# Reading a minibinder's interface with an Edwardsiella methyltransferase

The target, a methyltransferase from Edwardsiella or one domain of it: MLLTESLKTTANFITQFVRSPRTVGAIAPSTPYLCRQMVSSADWAYSRRVAEFGAGTGVLTHHIQRHMRADARLDIFETNPHFCQALRNIADRRTAVHCASAAAITQKYDAIFSGLPLLAFPQALRQTILAQAAHALTPDGVFIQFQYSSLLEDSLSAHFLWQRTLVWRNLPPAFVYLCRARTMRG

The starting minibinder, 93 residues long: NSFLESLSDEEMLELMRHYFKLVYAALDLSDEEAEAKYQEYRKYALDGIAKGGKPDDDDPDFKKLKEVDAEIHKLYIQVYHKLGKNKEEAEKQ

Structure prediction before any mutation:
């Protein structure tokens, strides 16, 4: 019954994830498995304009930067000033950090990555962010969102067509949603 | 956290048990309720999808797993907000 050192370290991370979620980056992806699944959902050959919502400490940001074309641009939207400062220190010349809400997005993007804890937001803000993300996609663009459950699916369906992948090797396990804008008729 | 890459499926499930117990405890819910919900999670995770497959939305075990995931996630969101309110109150002191 002795726990391995790896298991003990991970159990402590889960303890902090529950007891101090805003400190340990519960807002953004925390594992290489989750990050790899998210970036694999984008078509990097055709993605010139990329956005990231809720980048946190930049774990996913590093994965995005590694996959981006040399001529692509990344706009990061993060509201926490401490995270914004850290993100500016890791930004390359393709990357701009906006210390602003994702709801203020005004450009079109080929891929939007989101680590935002949308289910923890008030419903009005959640719907505003999803609506703005849908409108900000280019015709072939994708919105890539993770959540720790399927509870977001009704909200996503109001704005997107989507596919889901379960990433078991994350704590907690995560659903990654690959979303495309719906065609709406008025 | 690179340590997750080296863990077996059983080790991952034990960490999920720990997660359930922590969330329930943070909301003053019983350890017995946490264990029961974890066993429900474990059952459906083992029956088809826990090993990283791409489950079919029509799979009844996957539908049940999604329900358990939703239940624990709702509780986690309550913990998240409870801790946010406590931090705001401490900062006012």
């Amino acid at each position: 019954m002795l726990l391995t050192e790896s298991l003990k370290t991970t159990a402590n991370f889960i303890t902090q994830f529950v007891r101090s979620p805003r400190t340990v980056g519960a807002i953004a992806p925390s594992t290489p498995y989750l990050c790899r699944q998210m970036v694999s959902s984008a078509d990097w050959a055709y993605s010139r304009r990329v956005a990231e919502f809720g980048a946190g400490t930049g774990v996913l940001t590093h994965h995005i930067q590694r996959h981006m074309r040399a001529d692509a641009r990344l706009d990061i939207f993060e509201t926490n000033p401490h995270f914004c400062q850290a993100l500016r220190n890791i930004a390359d010349r393709r990357t701009a950090v906006h210390c602003a809400s994702a709801a203020a997005i005004t450009q079109k993007y080929d891929a939007i990555f989101s680590g935002l804890p949308l289910l923890a937001f008030p419903q009005a803000l959640r719907q505003t962010i999803l609506a703005q993300a849908a409108h900000a996609l280019t015709p072939d663009g994708v919105f890539i969102q993770f959540q720790y459950s399927s509870l977001l699916e009704d909200s996503l369906s109001a704005h997107f067509l989507w596919q889901r992948t379960l990433v078991w090797r994350n704590l907690p396990p995560a659903f990654v949603y690959l979303c495309r804008a719906r065609t709406m008729r008025g | 956290n690179s340590f997750l890459e080296s863990l077996s499926d059983e080790e991952m499930l034990e960490l999920m048990r720990h997660y359930f117990k922590l969330v329930y405890a943070a909301l003053d819910l019983s350890d017995e309720e946490a264990e029961a919900k974890y066993q429900e999670y474990r059952k459906y995770a083992l029956d088809g999808i826990a090993k990283g497959g791409k489950p079919d939305d029509d799979d009844p075990d996957f539908k049940k797993l999604k329900e358990v995931d939703a239940e624990i996630h709702k509780l986690y969101i309550q913990v998240y907000h409870k801790l946010g309110k406590n931090k705001e109150e401490a900062e006012k002191q």

Binder helices 1 and 2 lie against the target's N-terminal region, from Ser6 to Arg36, and helix 2 also meets the target loop from Trp168 to Pro173. Binder helix 4 runs past target Phe175, Ser149, Ala120 and Pro21.

All structures and binding outcomes here are computed predictions, not measurements. Each variant is compared with the template, the best design so far.

## The rim of the site and the target's helical face

The first variant changes binder leucine 83 to aspartate. This loop leucine rests against target Arg19 and Pro21. Carrying the edit, the binder is predicted to be stronger than the template. Aspartate contacts target Ser20 and Pro21 and hydrogen-bonds to the backbone of Arg22, which plausibly anchors the loop. Binder Asp83 joins the template.

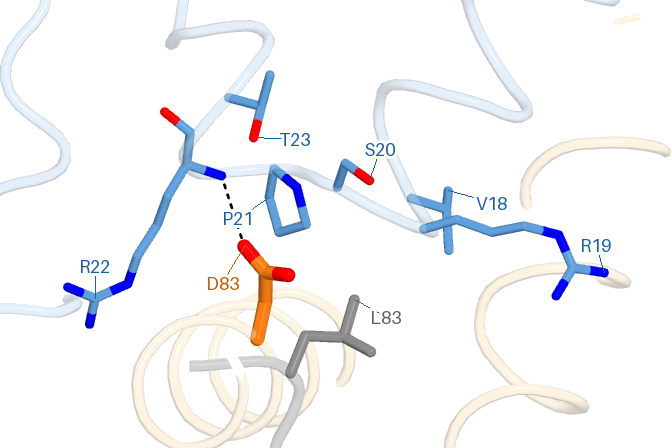
Binder leucine 83 (gray) to aspartate (orange), with target residues including Arg19, Pro21 and Arg22 in blue. In every panel, a dashed line is a polar contact in that particular model; the text counts only contacts that most of the models share.

Next, binder aspartate 9 goes to tyrosine and isoleucine 49 to leucine. The aspartate, in helix 2, forms a salt bridge with target Arg169; the isoleucine, in helix 3, touches target Trp168. The resulting binder is modelled as looser. Tyrosine reaches target Trp168, but the bridge disappears and leucine finds no steady partner. Either loss could be responsible.

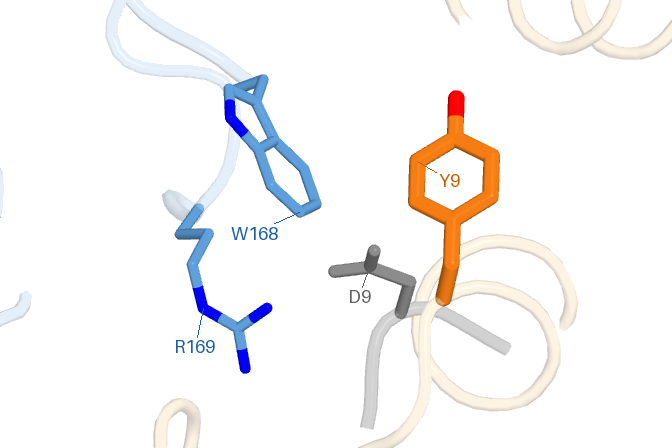
Binder aspartate 9 to tyrosine, beside target Trp168 and Arg169.

Binder leucine 22 to methionine alters a helix 2 residue lying against target Ile14, Thr15 and Val18. After this edit, the binder is expected to bind about as before. Methionine retains only target Val18, suggesting that the other contacts are dispensable. The template keeps leucine.

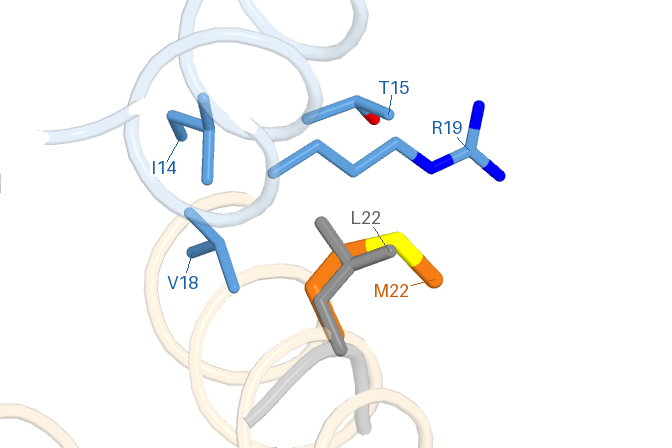
Binder leucine 22 to methionine, near target Ile14, Thr15 and Val18.

Binder glutamate 5 to alanine comes with serine 8 to methionine. The glutamate, in helix 1, touches target Pro32 and Tyr33 and pairs with Arg36, while the loop serine grazes target Arg169. Together, the edits appear to disfavor predicted binding strongly. The model cannot place this binder reliably, so its contacts are unknown. Alanine cannot form the salt bridge, which may contribute.

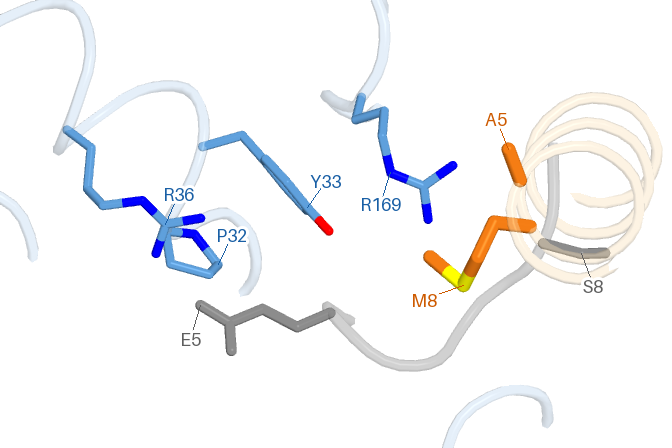
Binder glutamate 5 to alanine and serine 8 to methionine, overlaid on the template's pose near target Tyr33, Arg36 and Arg169.

Binder leucine 22 to serine puts a small polar group where leucine meets target Ile14, Thr15 and Val18. The computed binding call is essentially no change. Serine still touches target Val18, while binder Tyr19 and Tyr76 lose interactions with target Phe17. Bulk seems unnecessary here, though the template stays unchanged.

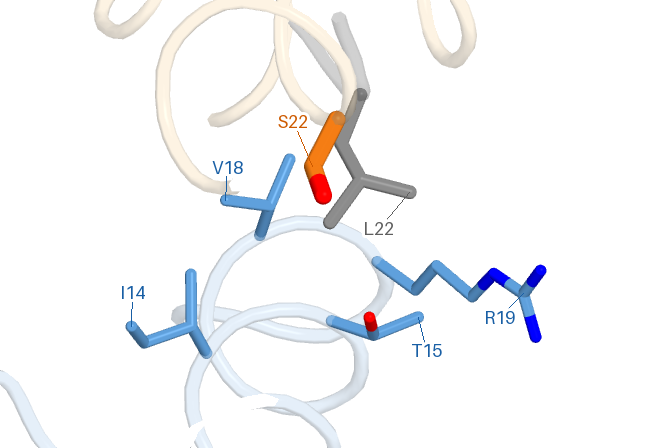
Binder leucine 22 to serine, near target Ile14, Thr15 and Val18.

## Around target Ser149, Val18 and Tyr33

Binder leucine 22 to threonine, at that same patch, accompanies histidine 73 to aspartate. The histidine, in helix 4, lies against target Tyr148 and hydrogen-bonds to Ser149. With both edits, the binder is predicted to be far weaker. Threonine touches target Thr15 and Val18; aspartate keeps the hydrogen bond but trades target Tyr148 for Leu151. The whole binder shifts and sheds some helix 1 contacts, a possible cause that cannot be assigned to either edit.

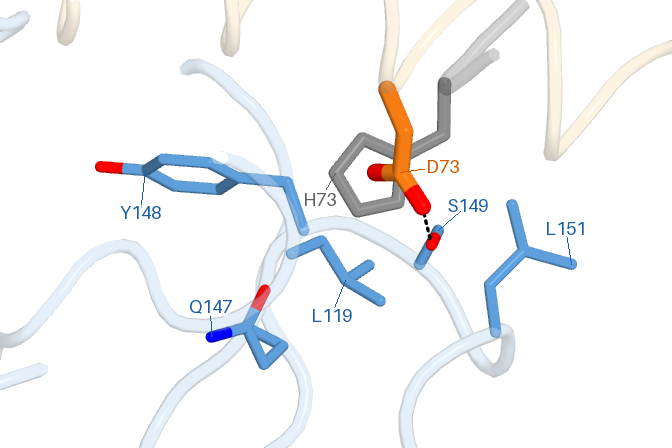
Binder histidine 73 to aspartate, with target Tyr148, Ser149 and Leu151.

The next pair is binder tyrosine 19 to phenylalanine and glycine 53 to glutamine. The tyrosine, in helix 2, nestles among target Ile14, Phe17, Val18 and Pro172; the loop glycine brushes target Leu166 and Trp168. The result is a much looser binder in the model. Phenylalanine loses target Pro172, glutamine makes no lasting contact, and binder His73 loses its hydrogen bond. The missing hydroxyl may matter, or the loop may need glycine's flexibility.

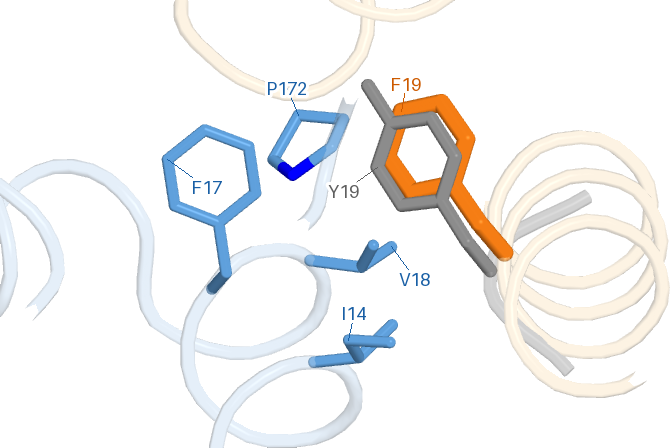
Binder tyrosine 19 to phenylalanine, among target Ile14, Phe17, Val18 and Pro172.

Binder glutamate 5 to valine replaces the partner of target Arg36, and tyrosine 41 to leucine replaces a helix 3 residue touching target Pro173. After these edits, the binder is expected to bind more loosely. Valine keeps target Pro32 and Tyr33, adding a backbone hydrogen bond to the latter, but the salt bridge is gone and leucine makes no steady contact. Both losses may count.

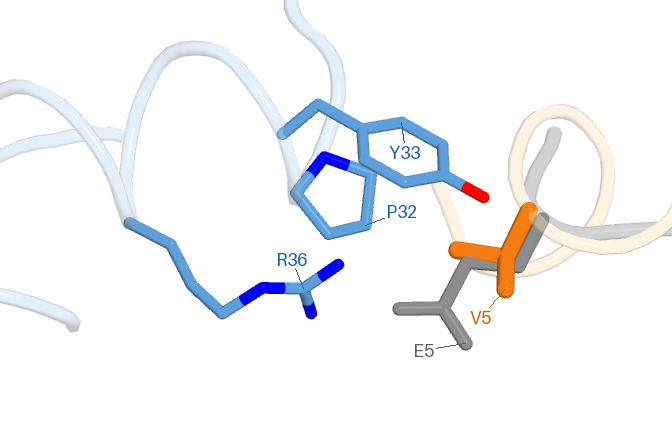
Binder glutamate 5 to valine, beside target Pro32, Tyr33 and Arg36.

Binder histidine 73 to serine removes the ring that meets target Tyr148 and Ser149. Taken on its own, the edit appears neutral for predicted binding and is not kept. Serine preserves the hydrogen bond to target Ser149, which may matter more than the ring, though new contacts elsewhere could compensate.

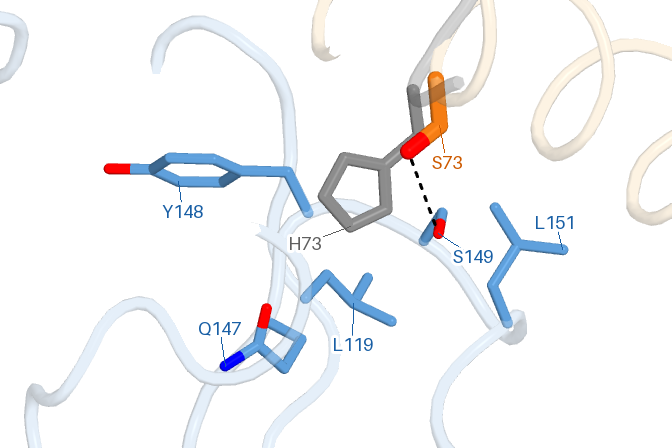
Binder histidine 73 to serine, with target Tyr148 and Ser149.

## Along the target's N-terminal segment

Binder glutamate 11 to asparagine changes a helix 2 residue that only skims target Thr4 and Leu7. The predicted call is little change in binding, and the template stands. Asparagine settles against target Leu7, but this peripheral contact seems to add little.

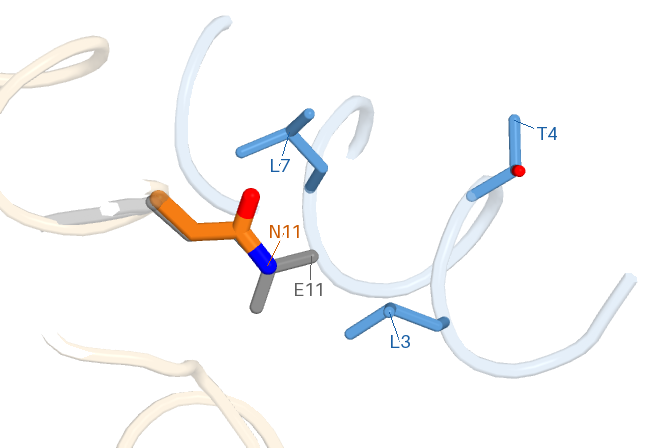
Binder glutamate 11 to asparagine, near target Leu3, Thr4 and Leu7.

Binder tyrosine 19 to phenylalanine now comes with aspartate 83 to methionine. The tyrosine spans target Ile14, Phe17, Val18 and Pro172, and the aspartate holds the backbone of target Arg22. Carrying both edits, the binder is predicted to be much weaker. No dependable arrangement emerges, so contacts cannot explain the result. Both variants with binder Phe19 fare poorly, which casts suspicion on it without isolating it.

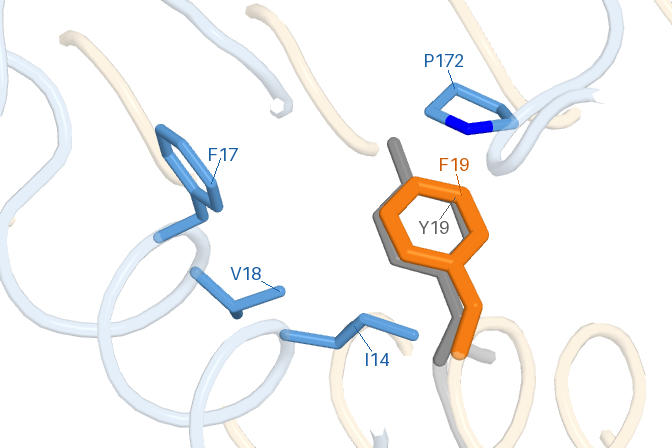
Binder tyrosine 19 to phenylalanine, with target Ile14, Phe17, Val18 and Pro172.

Binder leucine 4 to asparagine is paired with glutamate 11 to isoleucine. The leucine, in helix 1, sits among target Thr10, Thr31 and Leu171; the glutamate lightly touches target Thr4 and Leu7. The resulting binder is computed to be looser. It shifts position, with isoleucine reaching target Leu3 and asparagine disengaged. Losing a hydrophobic anchor is a plausible cause.

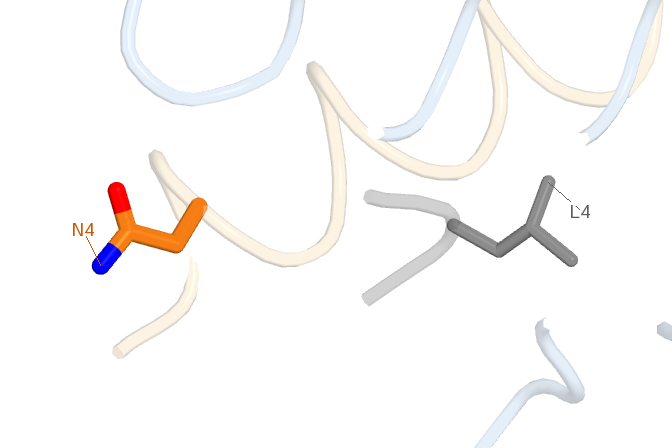
Binder leucine 4 to asparagine, with the template overlaid on the variant's pose.

## The target's Ser149 and Trp168 loops

Binder histidine 73 to aspartate now appears alone, at the contact with target Tyr148 and Ser149. By itself it looks neutral for modelled binding and is not kept. Aspartate retains both neighbors and the hydrogen bond. The earlier large loss therefore probably involves binder Thr22 or the combination.

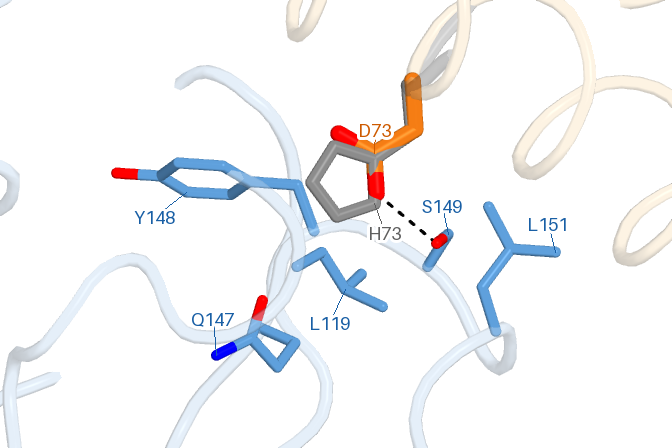
Binder histidine 73 to aspartate, beside target Tyr148 and Ser149.

Binder methionine 16 to glutamine comes with aspartate 69 to leucine. The methionine, in helix 2, lies along target Leu171, Pro172 and Pro173; the aspartate, in helix 4, touches target Ser149 and Phe175. The predicted binding call is a large gain. Glutamine hydrogen-bonds to the backbone of target Trp168 and Asn170, while leucine covers target Pro173 and Phe175. An amide suits exposed backbone, and leucine avoids burying a charge against nonpolar rings, so either or both may help. Both enter the template.

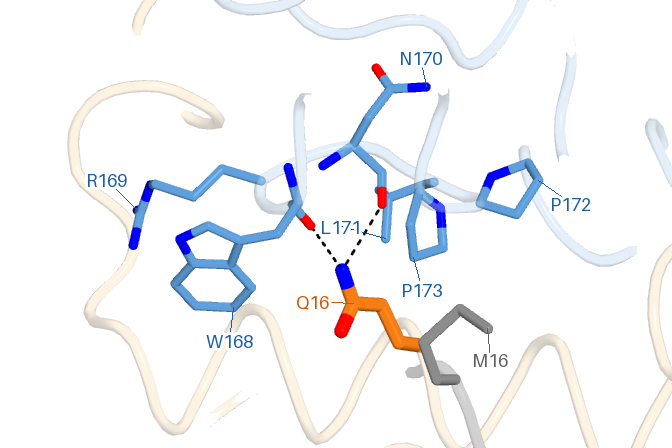
Binder methionine 16 to glutamine, along the target loop from Trp168 to Pro173.

Binder leucine 22 to serine returns with glycine 48 to phenylalanine. The leucine touches target Ile14, Thr15 and Val18; the glycine, in helix 3, has no steady target partner. After these edits, the binder is expected to bind tighter. Serine keeps target Val18, while phenylalanine and binder Leu69 both reach target Leu166. Since serine alone is neutral on an earlier template, the added ring is the likelier contributor. Both edits are kept.

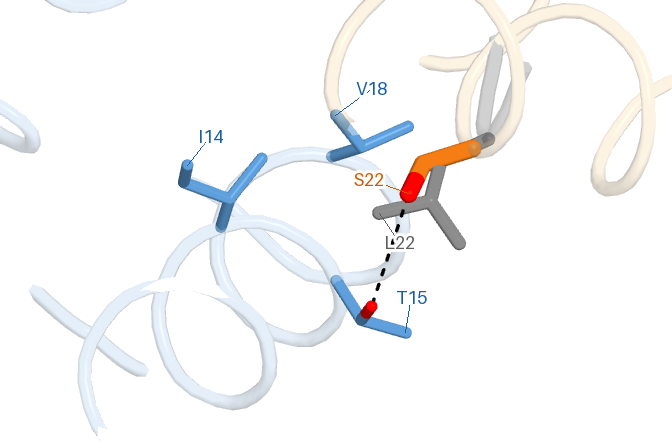
Binder leucine 22 to serine, facing target Ile14, Thr15 and Val18.

## The whole interface

The best design overall carries Gln16, Ser22, Phe48, Leu69 and Asp83, and its predicted binding is far better than that of the start: NSFLESLSDEEMLELQRHYFKSVYAALDLSDEEAEAKYQEYRKYALDFIAKGGKPDDDDPDFKKLKEVLAEIHKLYIQVYHKDGKNKEEAEKQ

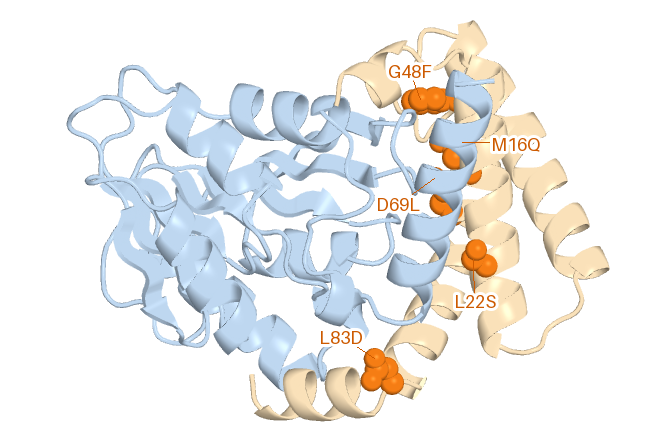
The final complex, with the target pale blue, the binder pale orange and side chains that differ from the start as orange spheres.

The predictions favor nonpolar side chains over the target's nonpolar patches: binder Leu4 near target Thr31, binder Leu15 and Tyr19 around target Ile14, and binder Phe48 and Leu69 across target Leu166, Pro173 and Phe175. They favor polar partners for exposed backbone, as with binder Gln16. Binder Asp83 helps when introduced, although its contacts do not persist in the final model. Acidic binder residues 5 and 9 complement target Arg36 and Arg169.

Binder positions 11, 22 and 73 tolerate the single edits tried, with position 73 keeping its hydrogen bond to target Ser149 in each. The predictions argue against removing those salt bridges, making binder position 4 polar, stripping the hydroxyl from binder Tyr19, or combining binder Thr22 with Asp73. Each of these cautions rests on paired edits.